Biochemist: Our target is a DUF4440 domain-containing protein from Hyphomicrobiales, or possibly one domain of it, and the binder is a 73-residue minibinder.

The target sequence is: MTSTLLDIARQEIVELHEFFVRWFVDDGSPAPDFSRFEKAMAADMTMIPPEGVILDRAAVVEHVRSARGKVAGDFSITIEDVWSAYEDQNSILACYVEVQWRNGQWSRRRSSVLLSKNSSAPLGIEWRHLHETWLQAPNASQAV

The starting binder is: SEDIEAEREALKEQFRWRLMFLFIAARVQSPEHRDSIRAALARAEARLEERGDLLSSDEIREMVEEAKDELER

What is the site like?

Structural biologist: It includes a stretch from P49 to D56, mostly loop, the helix that follows it, and residues around R102 and N139. These offer a mix of hydrophobic surface, charges and backbone groups. All the structures are models, so every effect on binding is a prediction rather than a measurement.

Biochemist: Each mutant carries edits to the binder and is compared with the incumbent, the best design so far. What does L22R do?

Structural biologist: Computed binding goes down with L22R. It swaps a hydrophobic side chain in helix 1 for a charged one, but neither version can be placed reliably on the target, so contacts cannot explain the drop.

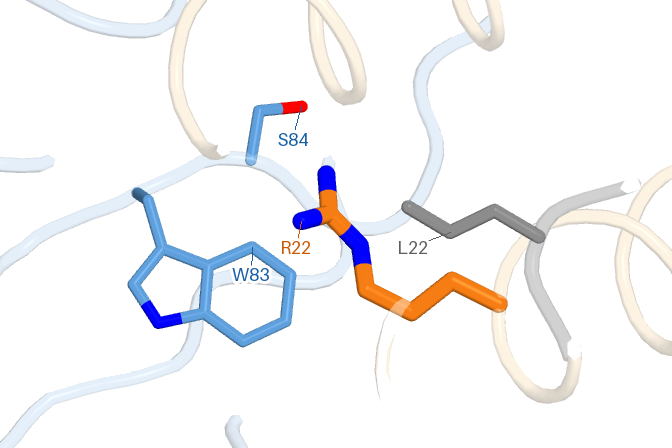
L22R with the old binder laid onto the new pose, showing the old side chain in gray, the new in orange, and target W83 and S84 in blue. The close-ups each come from a single predicted structure, whose polar contacts are dashed; the text follows the consensus of the predictions, so the two can differ.

Biochemist: What about L54S, in a binder loop?

Structural biologist: That also sends computed binding down, and the starting design stays. Serine is smaller and more polar than leucine, but again there is no trustworthy complex to interpret.

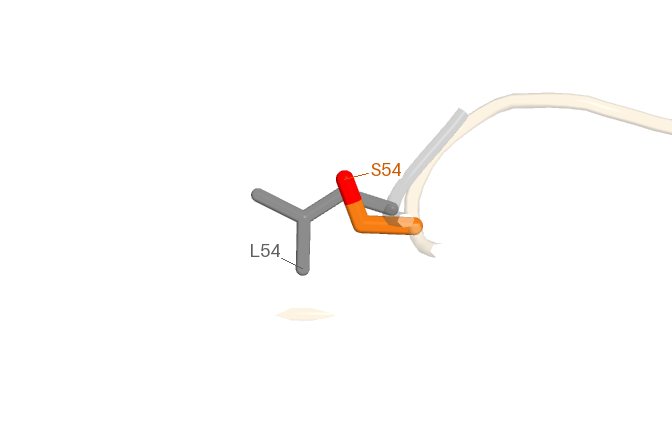
L54S with the old binder laid onto the new pose and no target residue near enough to draw.

Biochemist: And H33L, in helix 2?

Structural biologist: Computed binding goes up, making this mutant the incumbent. The binder now has a credible placement, with L33 resting against target I54 and D56. Leucine plausibly suits the hydrophobic side chain of I54 better than the more polar histidine does.

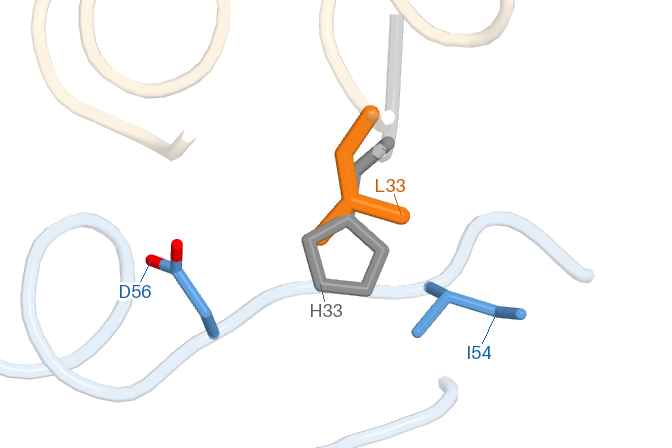
H33L beside target I54 and D56.

Biochemist: What happens with E70G, in helix 3?

Structural biologist: Computed binding goes down sharply. Binder E70 forms a salt bridge with target K70 in the incumbent, and with glycine the docking becomes uncertain. Glycine both removes the charge and tends to destabilize helices, so either effect could be responsible.

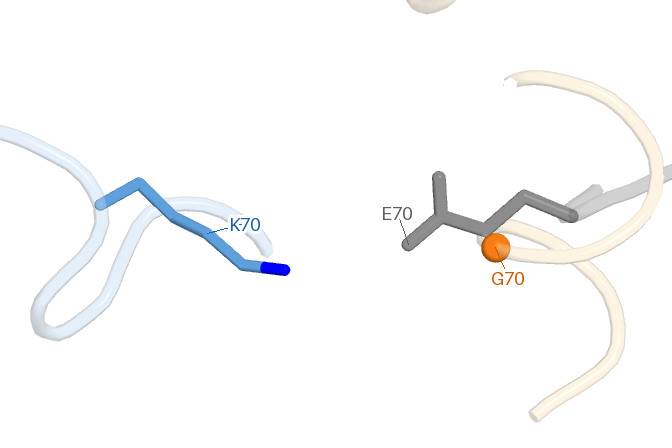
E70G laid onto the incumbent's pose, with target K70.

Biochemist: How does R18G fare?

Structural biologist: It takes computed binding a long way down. R18, in helix 1, lies against target E51, whereas the mutant has no dependable placement. Losing that long side chain probably costs contact surface, and glycine may loosen the helix too.

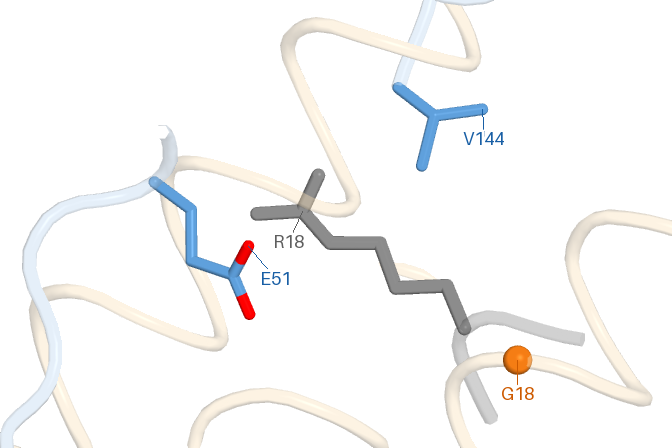
R18G laid onto the incumbent's pose, with target E51 and V144.

Biochemist: What does E13D+Q29S+L33Y do?

Structural biologist: Computed binding goes up by a large margin, and all three edits carry forward. Where E13 only grazes target R102 and N103, D13 makes a salt bridge with R102 and sits against N103. In the binder's loop, Q29 hydrogen-bonds to the backbone of target I54 and D56 and touches L55, D56 and A59; the smaller S29 simply hydrogen-bonds to D56. Y33 keeps leucine's contacts with I54 and D56.

Elsewhere, binder S30 gains a hydrogen bond to target D56 and binder A40 meets target V53, while binder F21 and I37 leave target P49 and V53, respectively. Better polar pairing may underlie the gain, but this mutant cannot divide the credit among its edits.

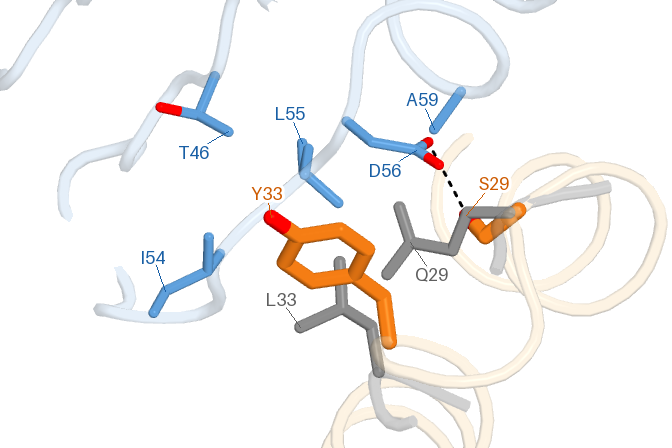
Q29S+L33Y with target T46, I54, L55, D56 and A59.

Biochemist: And F21M, in helix 1?

Structural biologist: Up goes computed binding, and M21 joins the incumbent. It keeps phenylalanine's contacts with target L55 and H63 and also reaches P49, while binder L22 and I37 settle against target V53. A flexible hydrophobic chain seems to fit this surface better than a rigid ring.

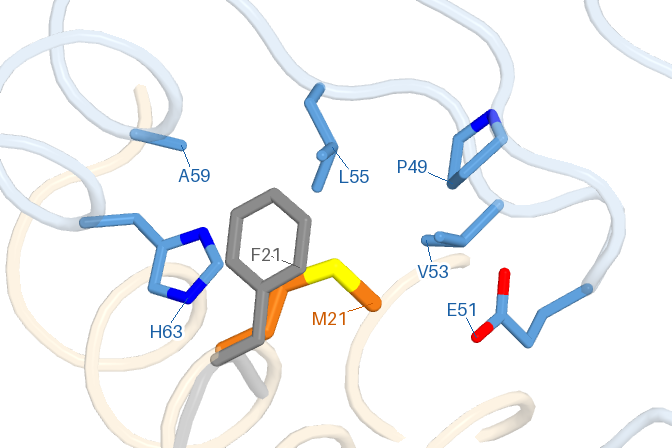
F21M among target P49, E51, V53, L55, A59 and H63.

Biochemist: What comes of S30A?

Structural biologist: Computed binding is essentially unchanged, so the incumbent keeps serine. This loop residue hydrogen-bonds to target D56 through both its backbone and its side chain. Alanine retains the backbone bond, which suggests that the hydroxyl is dispensable.

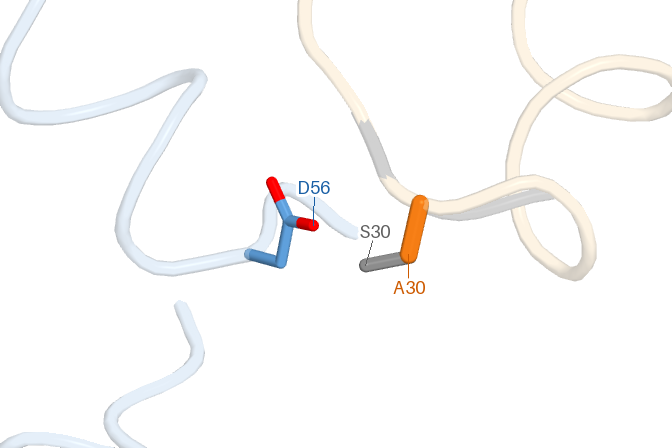
S30A beside target D56.

Biochemist: How about A25L+S29H+A40M?

Structural biologist: Computed binding goes down steeply, and the mutant cannot be docked convincingly. In the incumbent, A25 just brushes target L55 and A59, S29 bonds to target D56, and A40 rests on target V53. Each edit enlarges a small residue facing the target, so crowding is plausible, though no single edit can be blamed.

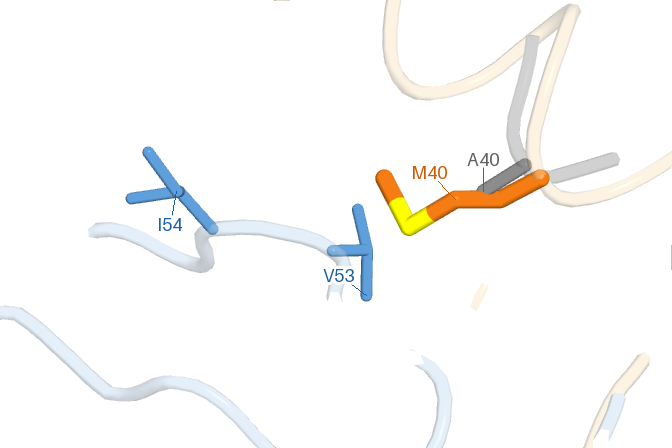
A40M laid onto the incumbent's pose, with target V53 and I54.

Biochemist: And R18L+M20D+P31S?

Structural biologist: This combination drives computed binding far down and leaves the placement unresolved. In the incumbent, R18 forms a salt bridge with target E51 and touches V144, M20 lies against target H63 and A67, and P31 has no lasting contact. Removing an ion pair or putting a carboxylate at a packing position could each hurt, but the effects are not separated.

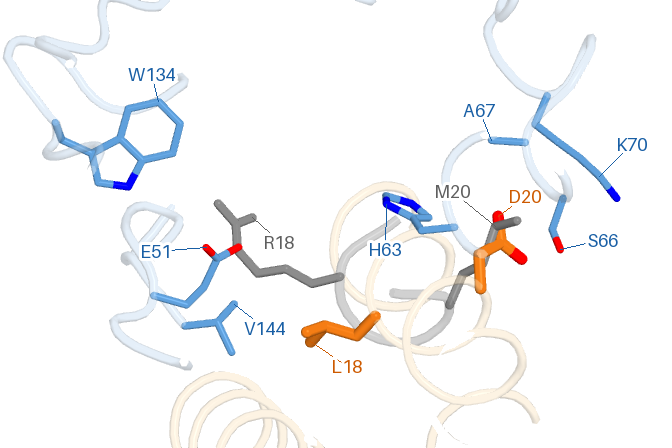
R18L+M20D laid onto the incumbent's pose, with target residues including E51, H63, A67 and V144.

Biochemist: What does E7L do, near the start of helix 1?

Structural biologist: Computed binding goes up, and the edit is kept. E7 has no consistent partner, but L7 leans on target N139, as binder L11 now does. Farther off, Y33 reaches target T46 and binder S36 hydrogen-bonds to the backbone of target I54. Leucine may extend the packed surface and shift how the binder sits. The gain comes despite R18 losing its salt bridge to target E51 and I37 losing contact with target V53.

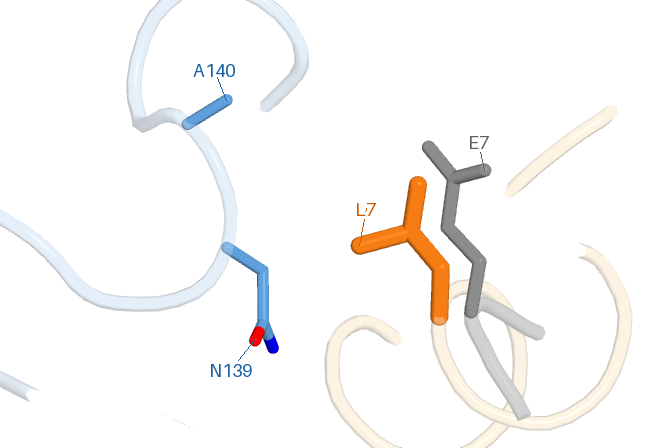
E7L with target N139 and A140.

Biochemist: What is the effect of D13N?

Structural biologist: Computed binding goes down a great deal. D13 has a salt bridge to target R102 and both hydrogen-bonds to and packs against N103. Asparagine merely skims N103, and binder M21 also loses target H63. Since the two side chains are similar in size, the negative charge appears to matter.

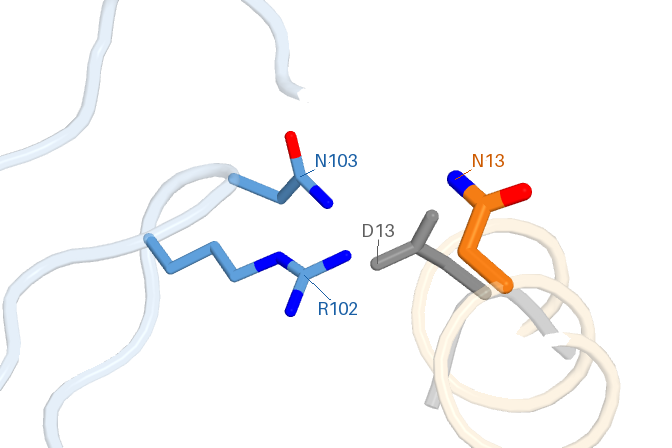
D13N with target R102 and N103.

Biochemist: And Y33I?

Structural biologist: With isoleucine, computed binding goes far down and no clear docking emerges. Y33 spreads across target T46, I54 and D56. Leucine supports a complex in an earlier incumbent, so losing the ring may not be the whole story. Isoleucine branches close to the backbone, which could suit this helical position poorly.

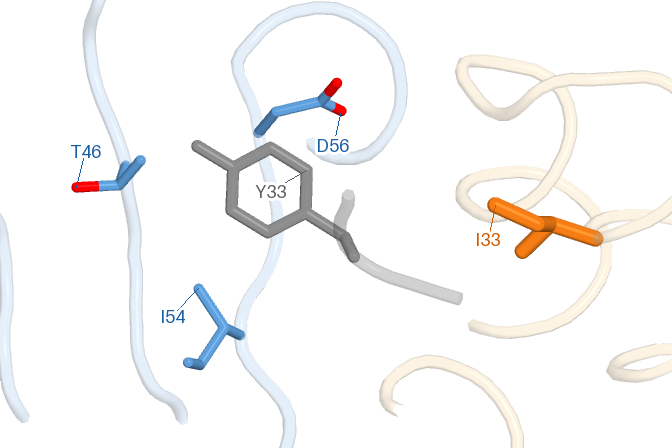
Y33I laid onto the incumbent's pose, with target T46, I54 and D56.

Biochemist: What about R47E, in helix 2?

Structural biologist: Computed binding holds about level, and the incumbent stays. Neither residue makes a persistent contact with the target, which probably explains why reversing the charge matters so little.

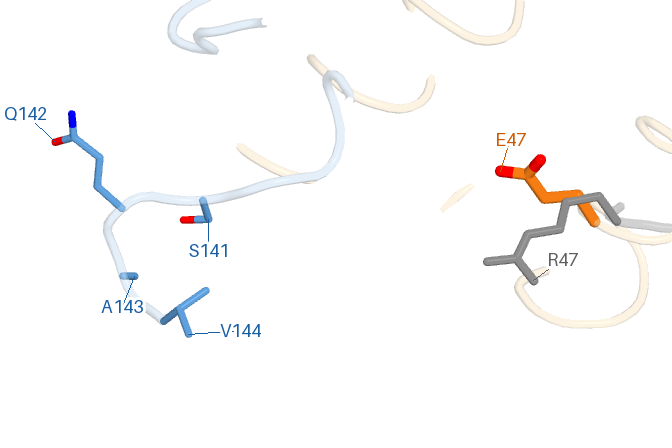
R47E with target S141, Q142, A143 and V144.

Biochemist: And R47A?

Structural biologist: Again computed binding hardly moves, so R47 remains. Alanine does not engage the target either, and neither length nor charge seems important here.

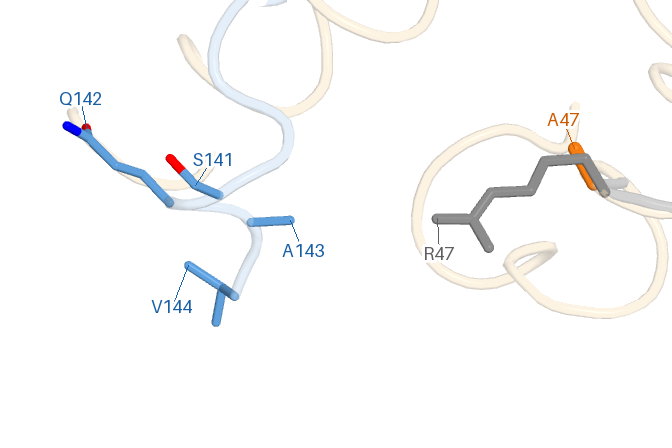
R47A with target S141, Q142, A143 and V144.

Biochemist: How does D13E fare?

Structural biologist: It brings computed binding down sharply. Glutamate keeps the salt bridge to target R102 and still touches N103, but lacks the hydrogen bond to it. Binder L11 loses target N139, Y33 loses target T46, and S36 loses its bond to target I54, although binder E70 gains a salt bridge to target K70. The extra methylene may push the binder out of register. Together with D13N, this suggests that length and charge both count.

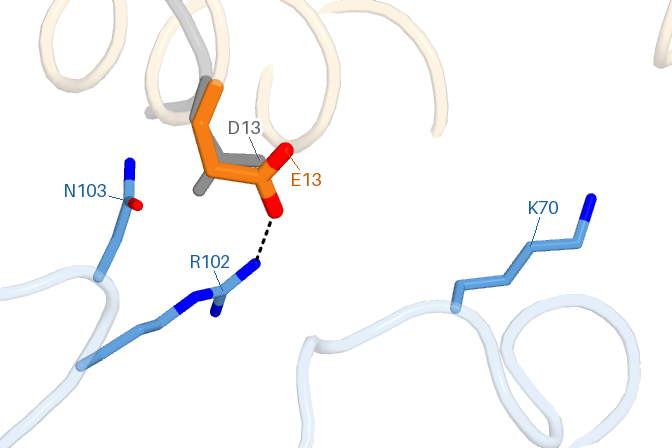
D13E with target K70, R102 and N103.

Biochemist: What happens with V28E+I37G+R43F?

Structural biologist: Computed binding goes down heavily, with no reliable complex. In the incumbent, V28 nestles against target A58, A59 and E62, I37 lightly touches target V53, and R43 hydrogen-bonds to the backbone of target E51. Repulsion from E62, a helix weakened by glycine and the loss of a hydrogen-bond donor are all possible causes.

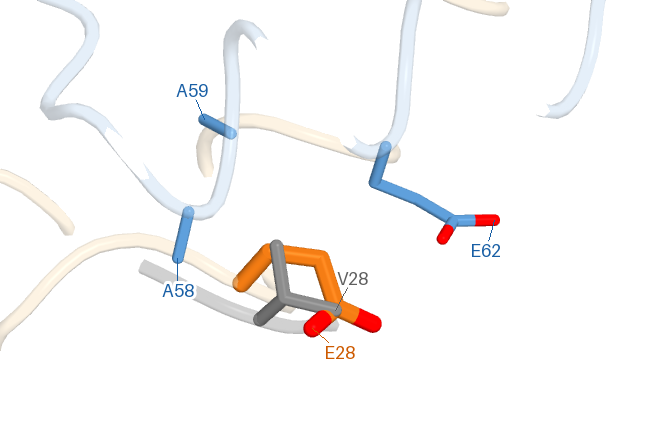
V28E with target A58, A59 and E62.

Biochemist: And W17L?

Structural biologist: Computed binding goes a long way down, and the binder's position becomes uncertain. From helix 1, W17 contacts target F24, H63, A67, V71 and R102, linking the helical part of the site to a strand. Leucine is hydrophobic too, but probably too small to cover what the indole ring does.

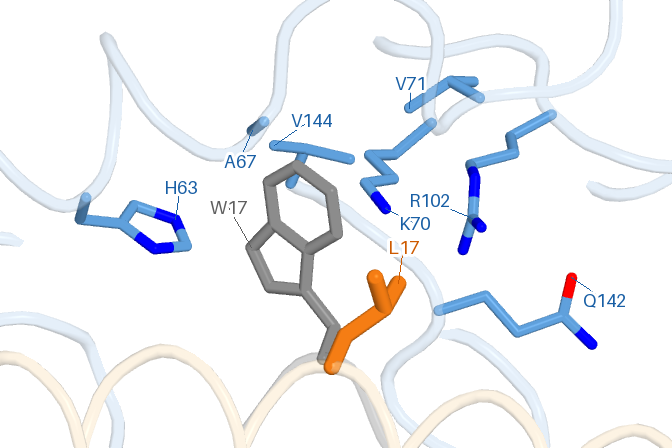
W17L with target residues including H63, A67, V71 and R102.

Biochemist: What does A25L+V28I+R47N give?

Structural biologist: Computed binding goes down markedly, and the mutant lacks a convincing placement. A25 sits at the edge of contact with target L55 and A59, while V28 already meets target A58, A59 and E62. Binder position 47 has no steady partner and tolerates other edits, so added bulk at 25 or 28 is the likelier cause. Neither edit is tested alone.

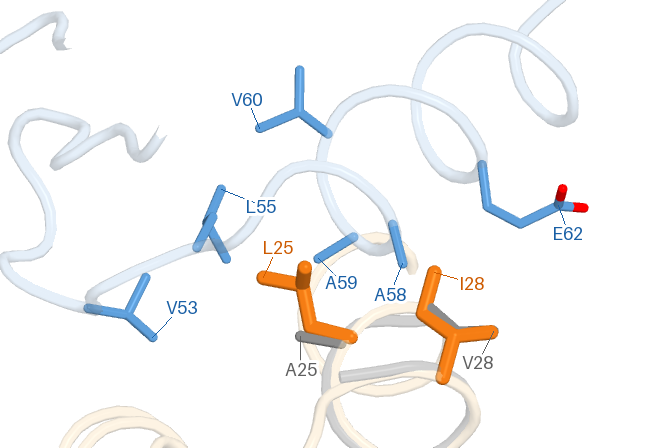
A25L+V28I laid onto the incumbent's pose, with target residues including L55, A58, A59 and E62.

Biochemist: Which design comes out best overall?

Structural biologist: The one carrying E7L+E13D+F21M+Q29S+H33Y relative to the start. Its computed binding is far above the starting design's, and its interface is predicted with confidence.

Its sequence is: SEDIEALREALKDQFRWRLMMLFIAARVSSPEYRDSIRAALARAEARLEERGDLLSSDEIREMVEEAKDELER

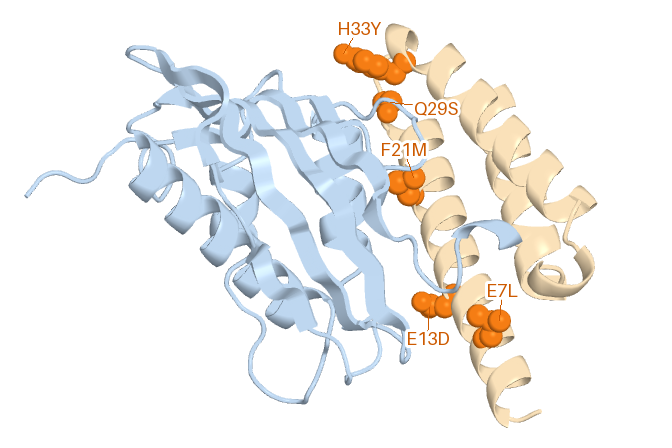
The whole final complex, with the target in pale blue, the binder in pale orange and side chains that differ from the start as orange spheres.

Biochemist: So what does this target want from a binder?

Structural biologist: The predictions favor an interface carried by helix 1, the following loop and helix 2. On helix 1, they favor aspartate at 13 for target R102 and N103, a broad tryptophan at 17, a flexible methionine at 21 for target P49, L55 and H63, and leucine at 7 against target N139. Arginine at 18 is worth keeping beside target E51, even without a salt bridge.

Further along, the favored design hydrogen-bonds to target D56 through S29 and position 30, where the backbone seems to suffice. It lays Y33 across target T46, I54 and D56, and uses S36 and R43 to bond to the target's backbone. Compact residues at binder 25, 28, 29 and 40 look preferable, though that rests on combined edits, while position 47 is tolerant.

The predictions argue against neutralizing or lengthening D13, shrinking W17, placing isoleucine at 33, or putting glycine at helical positions such as 18 and 70.